Mutations in a nanobody designed against a methyl-accepting chemotaxis sensory transducer

The starting design, a 125-residue nanobody, sat with all three CDR loops against a helical, largely acidic surface of a methyl-accepting chemotaxis sensory transducer from Comamonadaceae. Structures and binding effects alike were model predictions, and experiments might show otherwise. Residues are numbered sequentially along each chain, without an antibody scheme.

Target sequence: MTAVVKEIRLGWSLEVSHLKHQIQAAASWKPETAALRRDLEIMAEVGNEVFGEGTHWIEERTVPTKPE

Starting nanobody: QVQLVESGGGVVQTGDSLMLSCTVSGHTFDDDWMGWFRQTPRKQREFVAAISATGLFTIYGNSVKGRFTVSRDNAKNMVYLRMNSLKPEDTAVYFCAVQSPSRISIFKSSSYSYWGQGTQVTVSS

Backbone model:
Amino acid sequence: MTAVVKEIRLGWSLEVSHLKHQIQAAASWKPETAALRRDLEIMAEVGNEVFGEGTHWIEERTVPTKPE
Amino acid sequence: QVQLVESGGGVVQTGDSLMLSCTVSGHTFDDDWMGWFRQTPRKQREFVAAISATGLFTIYGNSVKGRFTVSRDNAKNMVYLRMNSLKPEDTAVYFCAVQSPSRISIFKSSSYSYWGQGTQVTVSS
């Protein structure tokens, strides 16, 4: 297995997707950093306060990187 | 230690624009959410705007959404609040603040650890 990176994104419910006029119920995947994780934790709390409890969350995945 | 100094306040007319600046010093700036609050006499501090640690996310209070823009320049350790279409209701002392690392809420003043002394904005009708 080559080097891997943990990626993280904000996700939200299909109901919220319609209110946001978006096709997908999630933001783009980005490599995790401490700053980004903190940002997304706060954004999920904001989304849940505005659109309702349980409507926003953090999603995580692990993907291979290209070797250099 | 963290120190915050606001500048750019003043007296302006309804409909004018104004830009506030906040100079931030200390070791925690790049990893912290930054907020702007305002306060009138006899009222609690009202949330105005916040910008995320990465700068990727901005949040605005409902009364300023669409008129105010928060930004940051990490190379200069500056946070800005551009205020357009000012109204008499925007008259207040404006504070910048650094969110506590242990808090999740951005809307409550109690979630912020370090505060500037504030700058007065007065909007004449």

Binder Trp33 in CDR1 and Ser52, Ala53 and Thr54 in CDR2 hydrogen-bonded to target Asp39, while Phe57 and Ile59 lay against target Met43. CDR3 hydrogen-bonded to target Arg38 and covered target Ile42, Glu45, Val46 and Glu49. Each mutant was made from, and compared with, the working design, the best obtained up to that point.

Trp33Arg was flagged for a large predicted affinity loss. The tryptophan had both hydrogen-bonded to target Asp39 and packed against Asp39, Ile42 and Met43, whereas the mutant could not be placed reliably. Although arginine can pair with aspartate, it probably could not replace the ring's broad nonpolar face.

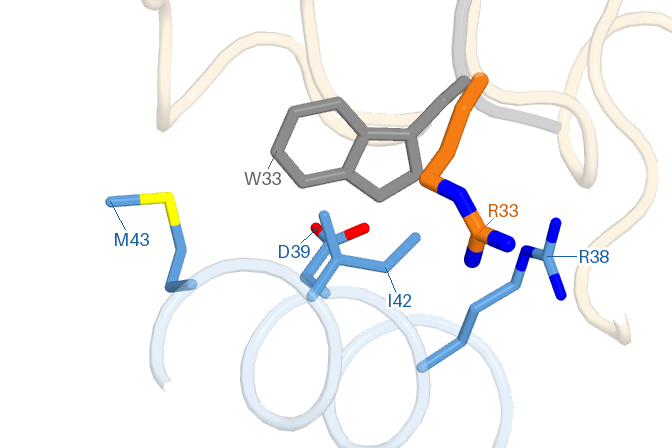
Trp33Arg overlaid on the earlier pose near target Arg38, Asp39, Ile42 and Met43, with the old side chain gray, the new one orange and target residues blue. Dashes in these pictures mark polar contacts in a single prediction; some don't hold up in repeat predictions, and the text doesn't count them.

With Ser52Tyr and Ser100Trp, the predicted interaction was strongly disfavoured, and no dependable pose emerged. Ser52 had hydrogen-bonded to target Asp39, and the Ser100 backbone to target Arg38. Large rings may have crowded these close approaches, though either mutation could have been responsible.

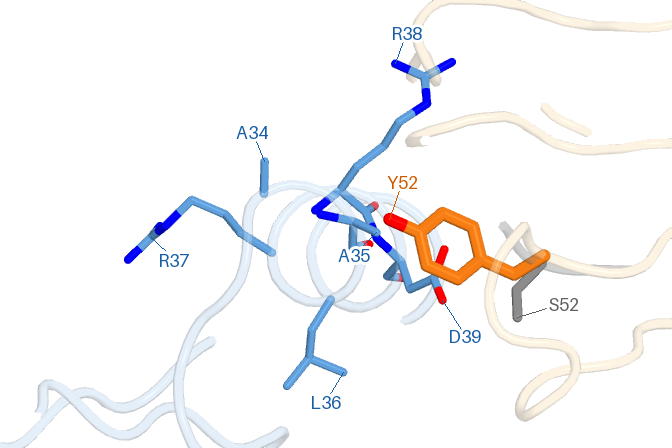
Ser52Tyr overlaid on the earlier pose beside target Ala34 through Asp39.

In the Ser52Ala and Ile104Leu mutant, predicted recognition improved, and it became the working design. Ala52 gave up the hydrogen bond and only grazed target Asp39, so the hydroxyl appeared dispensable. In CDR3, Leu104 kept contact with target Glu45 and exchanged Ile42 for Glu41. Neither mutation could be credited alone.

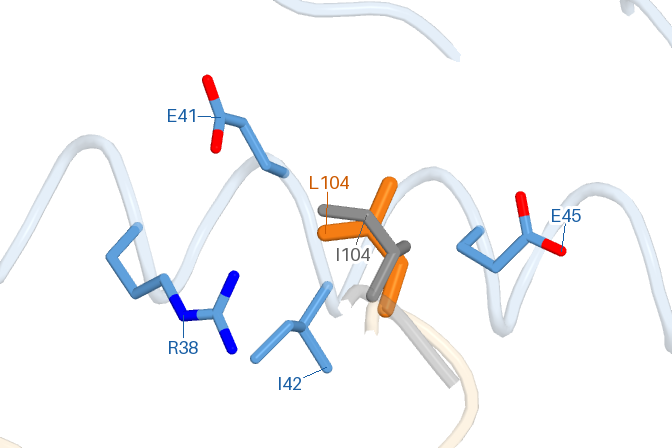
Ile104Leu with target Arg38, Glu41, Ile42 and Glu45.

Phe57Trp with Pro101Leu was flagged for a predicted affinity loss. Trp57 touched the same target residues as phenylalanine had (Leu36, Asp39, Leu40 and Met43), and Leu101 added packing on target Arg38 while keeping the backbone hydrogen bond. These contacts did not explain the loss, though removing proline may have loosened CDR3.

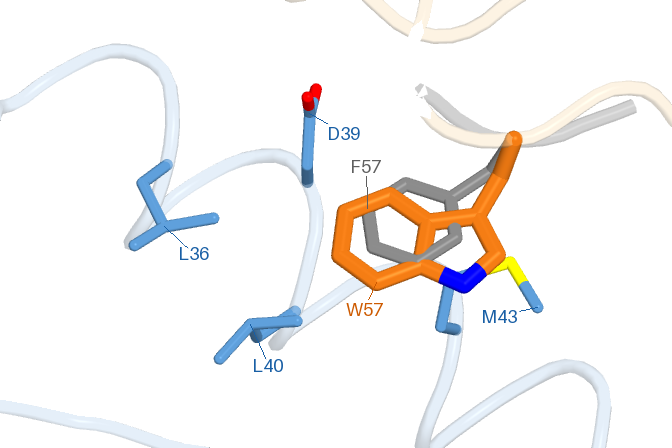
Phe57Trp with target Leu36, Asp39, Leu40 and Met43.

Under Arg103Ser, the interaction was predicted to be essentially unaffected. This CDR3 residue bonded to target Arg38 through its backbone, which serine did equally well. The mutation was not kept.

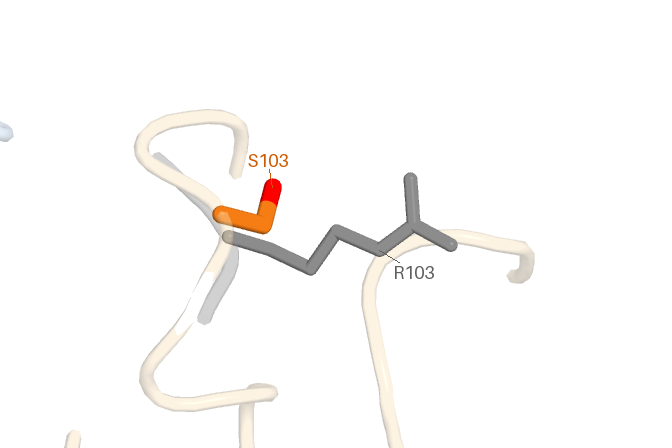
Arg103Ser, with no target residue near enough to draw.

In the Ile106Leu mutant, computed recognition roughly equalled that of the working design. Leucine retained the CDR3 contact with target Val46 and also reached Ile42, but this brought no evident benefit, and isoleucine stayed.

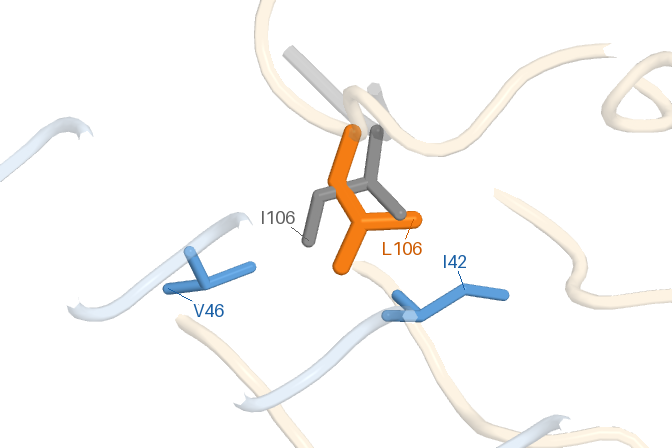
Ile106Leu with target Ile42 and Val46.

Gln99Leu was flagged for a predicted affinity gain and was carried forward. Glutamine had hydrogen-bonded to target Arg38, whereas leucine packed against target Ile42. Binder Leu104 also reached Ile42, and binder Asp32 formed a salt bridge with Arg38. A nonpolar side chain probably suited this spot beside the hydrophobic Ile42.

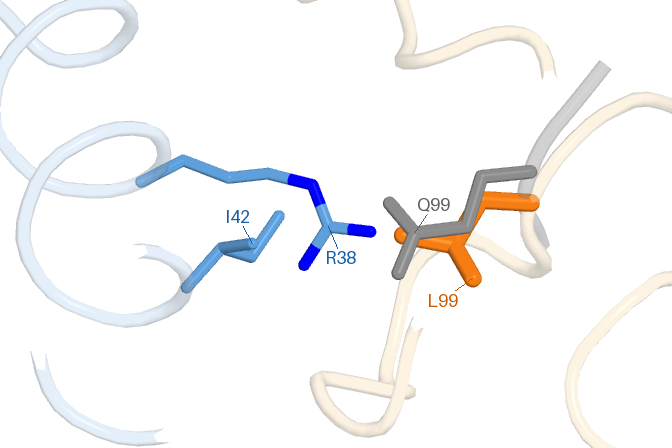
Gln99Leu with target Arg38 and Ile42.

Under Lys108Arg, the modelled interaction was about the same. Neither CDR3 side chain held a lasting contact with the target, and lysine was retained.

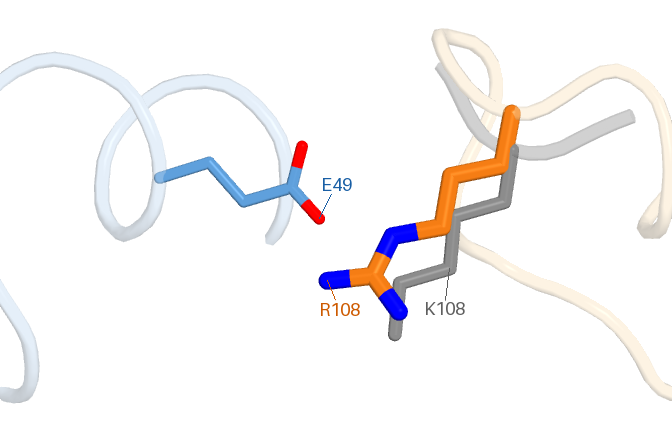
Lys108Arg with target Glu49.

In the Trp33Val and Ser100Asp mutant, predicted recognition was far poorer than in the working design. Valine lost the hydrogen bond to target Asp39 and only brushed Arg38, Asp39 and Ile42, while Asp100 kept the backbone bond to Arg38. Binder Leu56 and Phe57 found new contacts, but Asp32, Ile59 and Leu99 lost theirs. Given the Trp33Arg result, removal of the tryptophan was the likelier cause, although Asp100 was not tested alone.

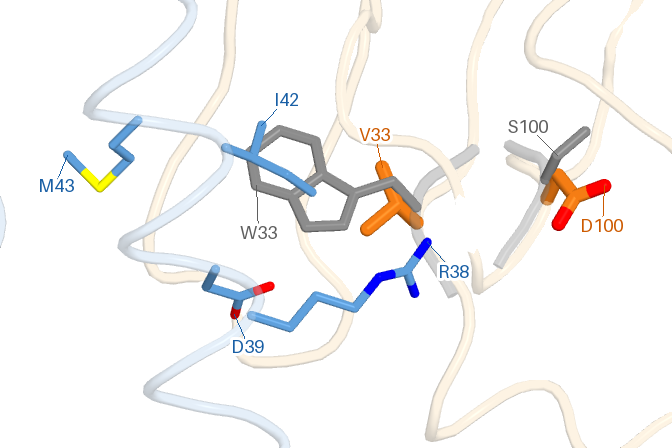
Trp33Val and Ser100Asp with target Arg38, Asp39, Ile42 and Met43.

Ser100Arg with Ile106Lys was flagged for a large predicted affinity loss, and the mutant had no reliable placement. Arginine put a positive charge where Ser100 had bonded to target Arg38, and lysine put another where Ile106 had packed on the nonpolar target Val46. Either could have been unfavourable despite the surrounding acidic surface.

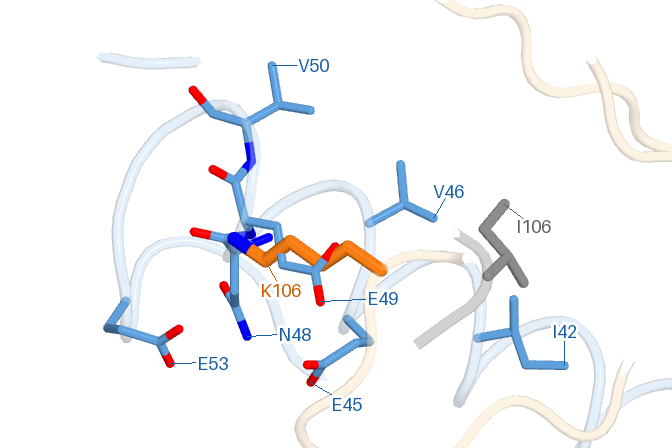
Ile106Lys overlaid on the earlier pose near target Ile42, Glu45, Val46 and Glu49.

With Asp32His and Arg103Ser, the predicted interaction was largely unaffected, and neither mutation was kept. His32 made no stable contact in place of the salt bridge to target Arg38, and binder Leu99 left target Ile42, while Ser103 preserved its backbone bond. Neither lost contact therefore seemed essential.

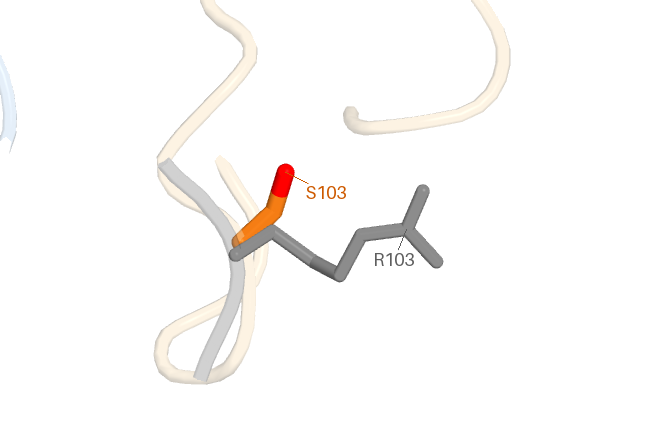
Arg103Ser in the double mutant, with no target residue near enough to draw.

In the Ile59Val and Ile106Met mutant, computed recognition was level with that of the working design, which stayed unchanged. The shorter Val59 only skimmed target Met43, while Met106 still packed on target Val46. CDR2 gained contacts with target Asp39 as binder Asp32, Ser100 and Pro101 lost their bonds to Arg38, and these shifts may have offset each other.

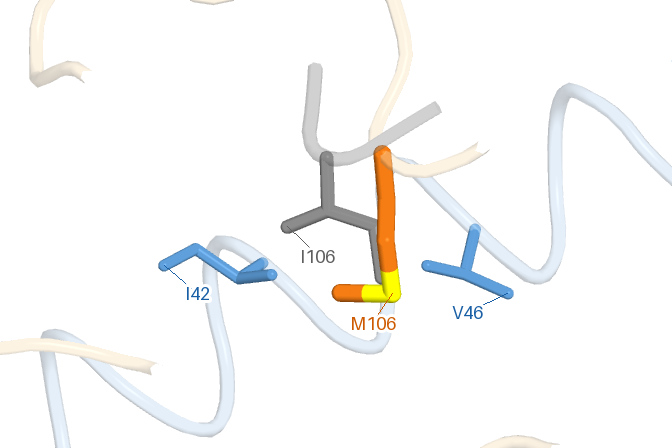
Ile106Met with target Ile42 and Val46.

Ser105Gly with Phe107Gln was flagged for a predicted affinity loss. Phe107 had covered target Val46, Glu49 and Val50, but glutamine scarcely reached Val46. Gly105 gave up only faint contacts with target Glu45 and Glu49. Uncovering the two valines was a plausible cause, though glycine may also have made the loop more flexible.

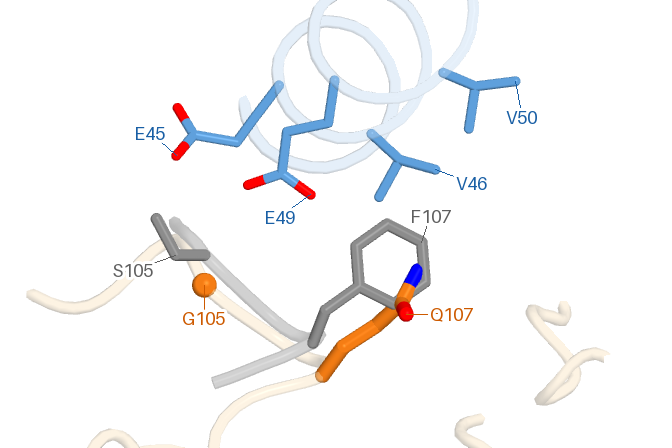
Ser105Gly and Phe107Gln with target Glu45, Val46, Glu49 and Val50.

Under Asp32Gly and Phe57Ala, the modelled interaction was disfavoured. Gly32 lost the salt bridge to target Arg38, and Ala57 kept contact with target Met43 but not Asp39. Because the His32 mutant had tolerated losing that bridge, the missing ring or glycine's flexibility seemed the more likely cause.

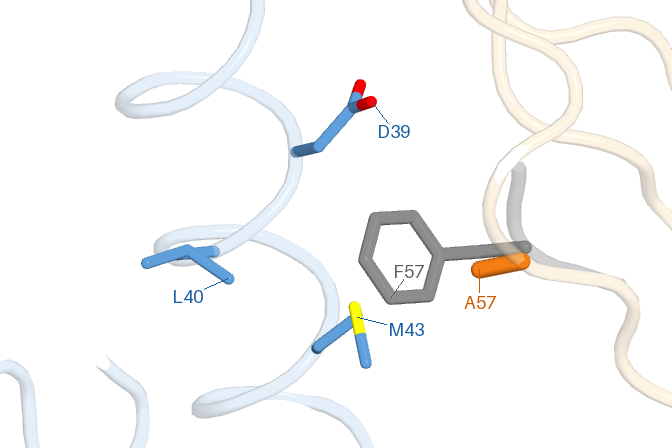
Phe57Ala with target Asp39, Leu40 and Met43.

In the Ser105Glu and Phe107Glu mutant, predicted recognition was poorer. Glu105 brought a negative charge close to target Glu45, and Glu107 held none of the ring's contacts with target Val46, Glu49 and Val50. Binder Leu99 and Pro101 also lost contacts. Repulsion and lost packing may both have contributed.

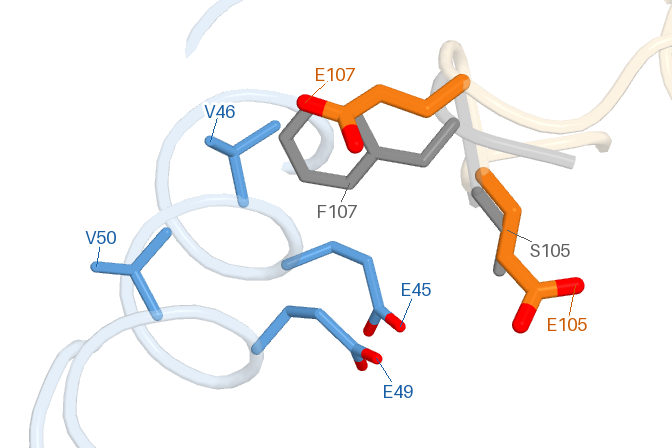
Ser105Glu and Phe107Glu with target Glu45, Val46, Glu49 and Val50.

Ala53Ile with Ile106Val was flagged for a predicted affinity gain and was adopted. Ala53 had no persistent contact in the working design, whereas isoleucine packed on target Ala35 and Arg38 and bonded to Asp39 through its backbone. Binder Ala52 and Thr54 also gained contacts with Asp39. Val106 touched target Ile42 and Val46 only lightly, and binder Leu104 left Ile42. A closer CDR2 fit was the likelier source of the gain, although the mutations were not separated.

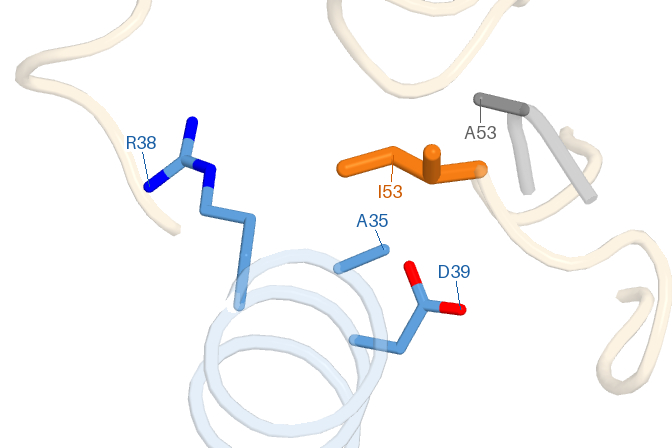
Ala53Ile with target Ala35, Arg38 and Asp39.

This mutant was the best overall, carrying Ser52Ala, Ala53Ile, Gln99Leu, Ile104Leu and Ile106Val. Its predicted binding was far better than that of the starting design, with moderate confidence in the modelled interface.

Final nanobody: QVQLVESGGGVVQTGDSLMLSCTVSGHTFDDDWMGWFRQTPRKQREFVAAIAITGLFTIYGNSVKGRFTVSRDNAKNMVYLRMNSLKPEDTAVYFCAVLSPSRLSVFKSSSYSYWGQGTQVTVSS

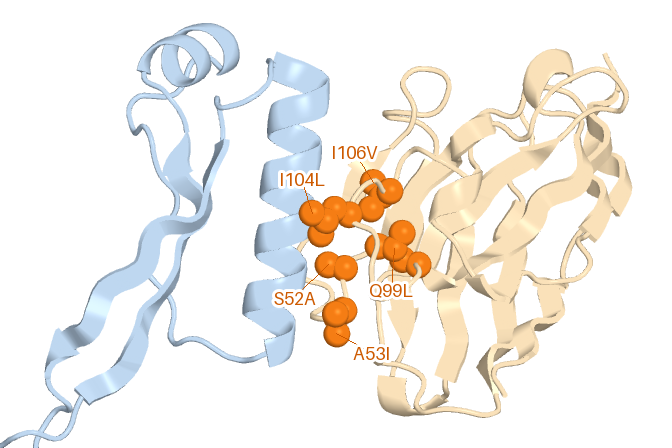
The final complex, with the target pale blue, the binder pale orange and side chains that differ from the start as orange spheres.

Overall, the predictions favoured a binder that surrounded target Asp39 with hydrogen bonds and covered the neighbouring nonpolar residues. Binder Trp33 did both, supported by a small residue at 52, isoleucine at 53 and Thr54. The favoured design also placed Phe57 and Ile59 over target Met43, leucine at 99 beside target Ile42, Leu104 against target Glu41 and Glu45, and Phe107 over target Val46 and Val50. CDR3 held target Arg38 through backbone bonds from Ser100, Pro101 and position 103. Binder positions 32, 103 and 108 tolerated some change, and 106 accepted several aliphatic side chains.

The predictions argued against replacing Trp33. On the evidence of paired mutations, they also disfavoured large rings at 52 and 100, charge at 100 or 106, acidic residues at 105 and 107, and exchanging either Phe57 or Phe107.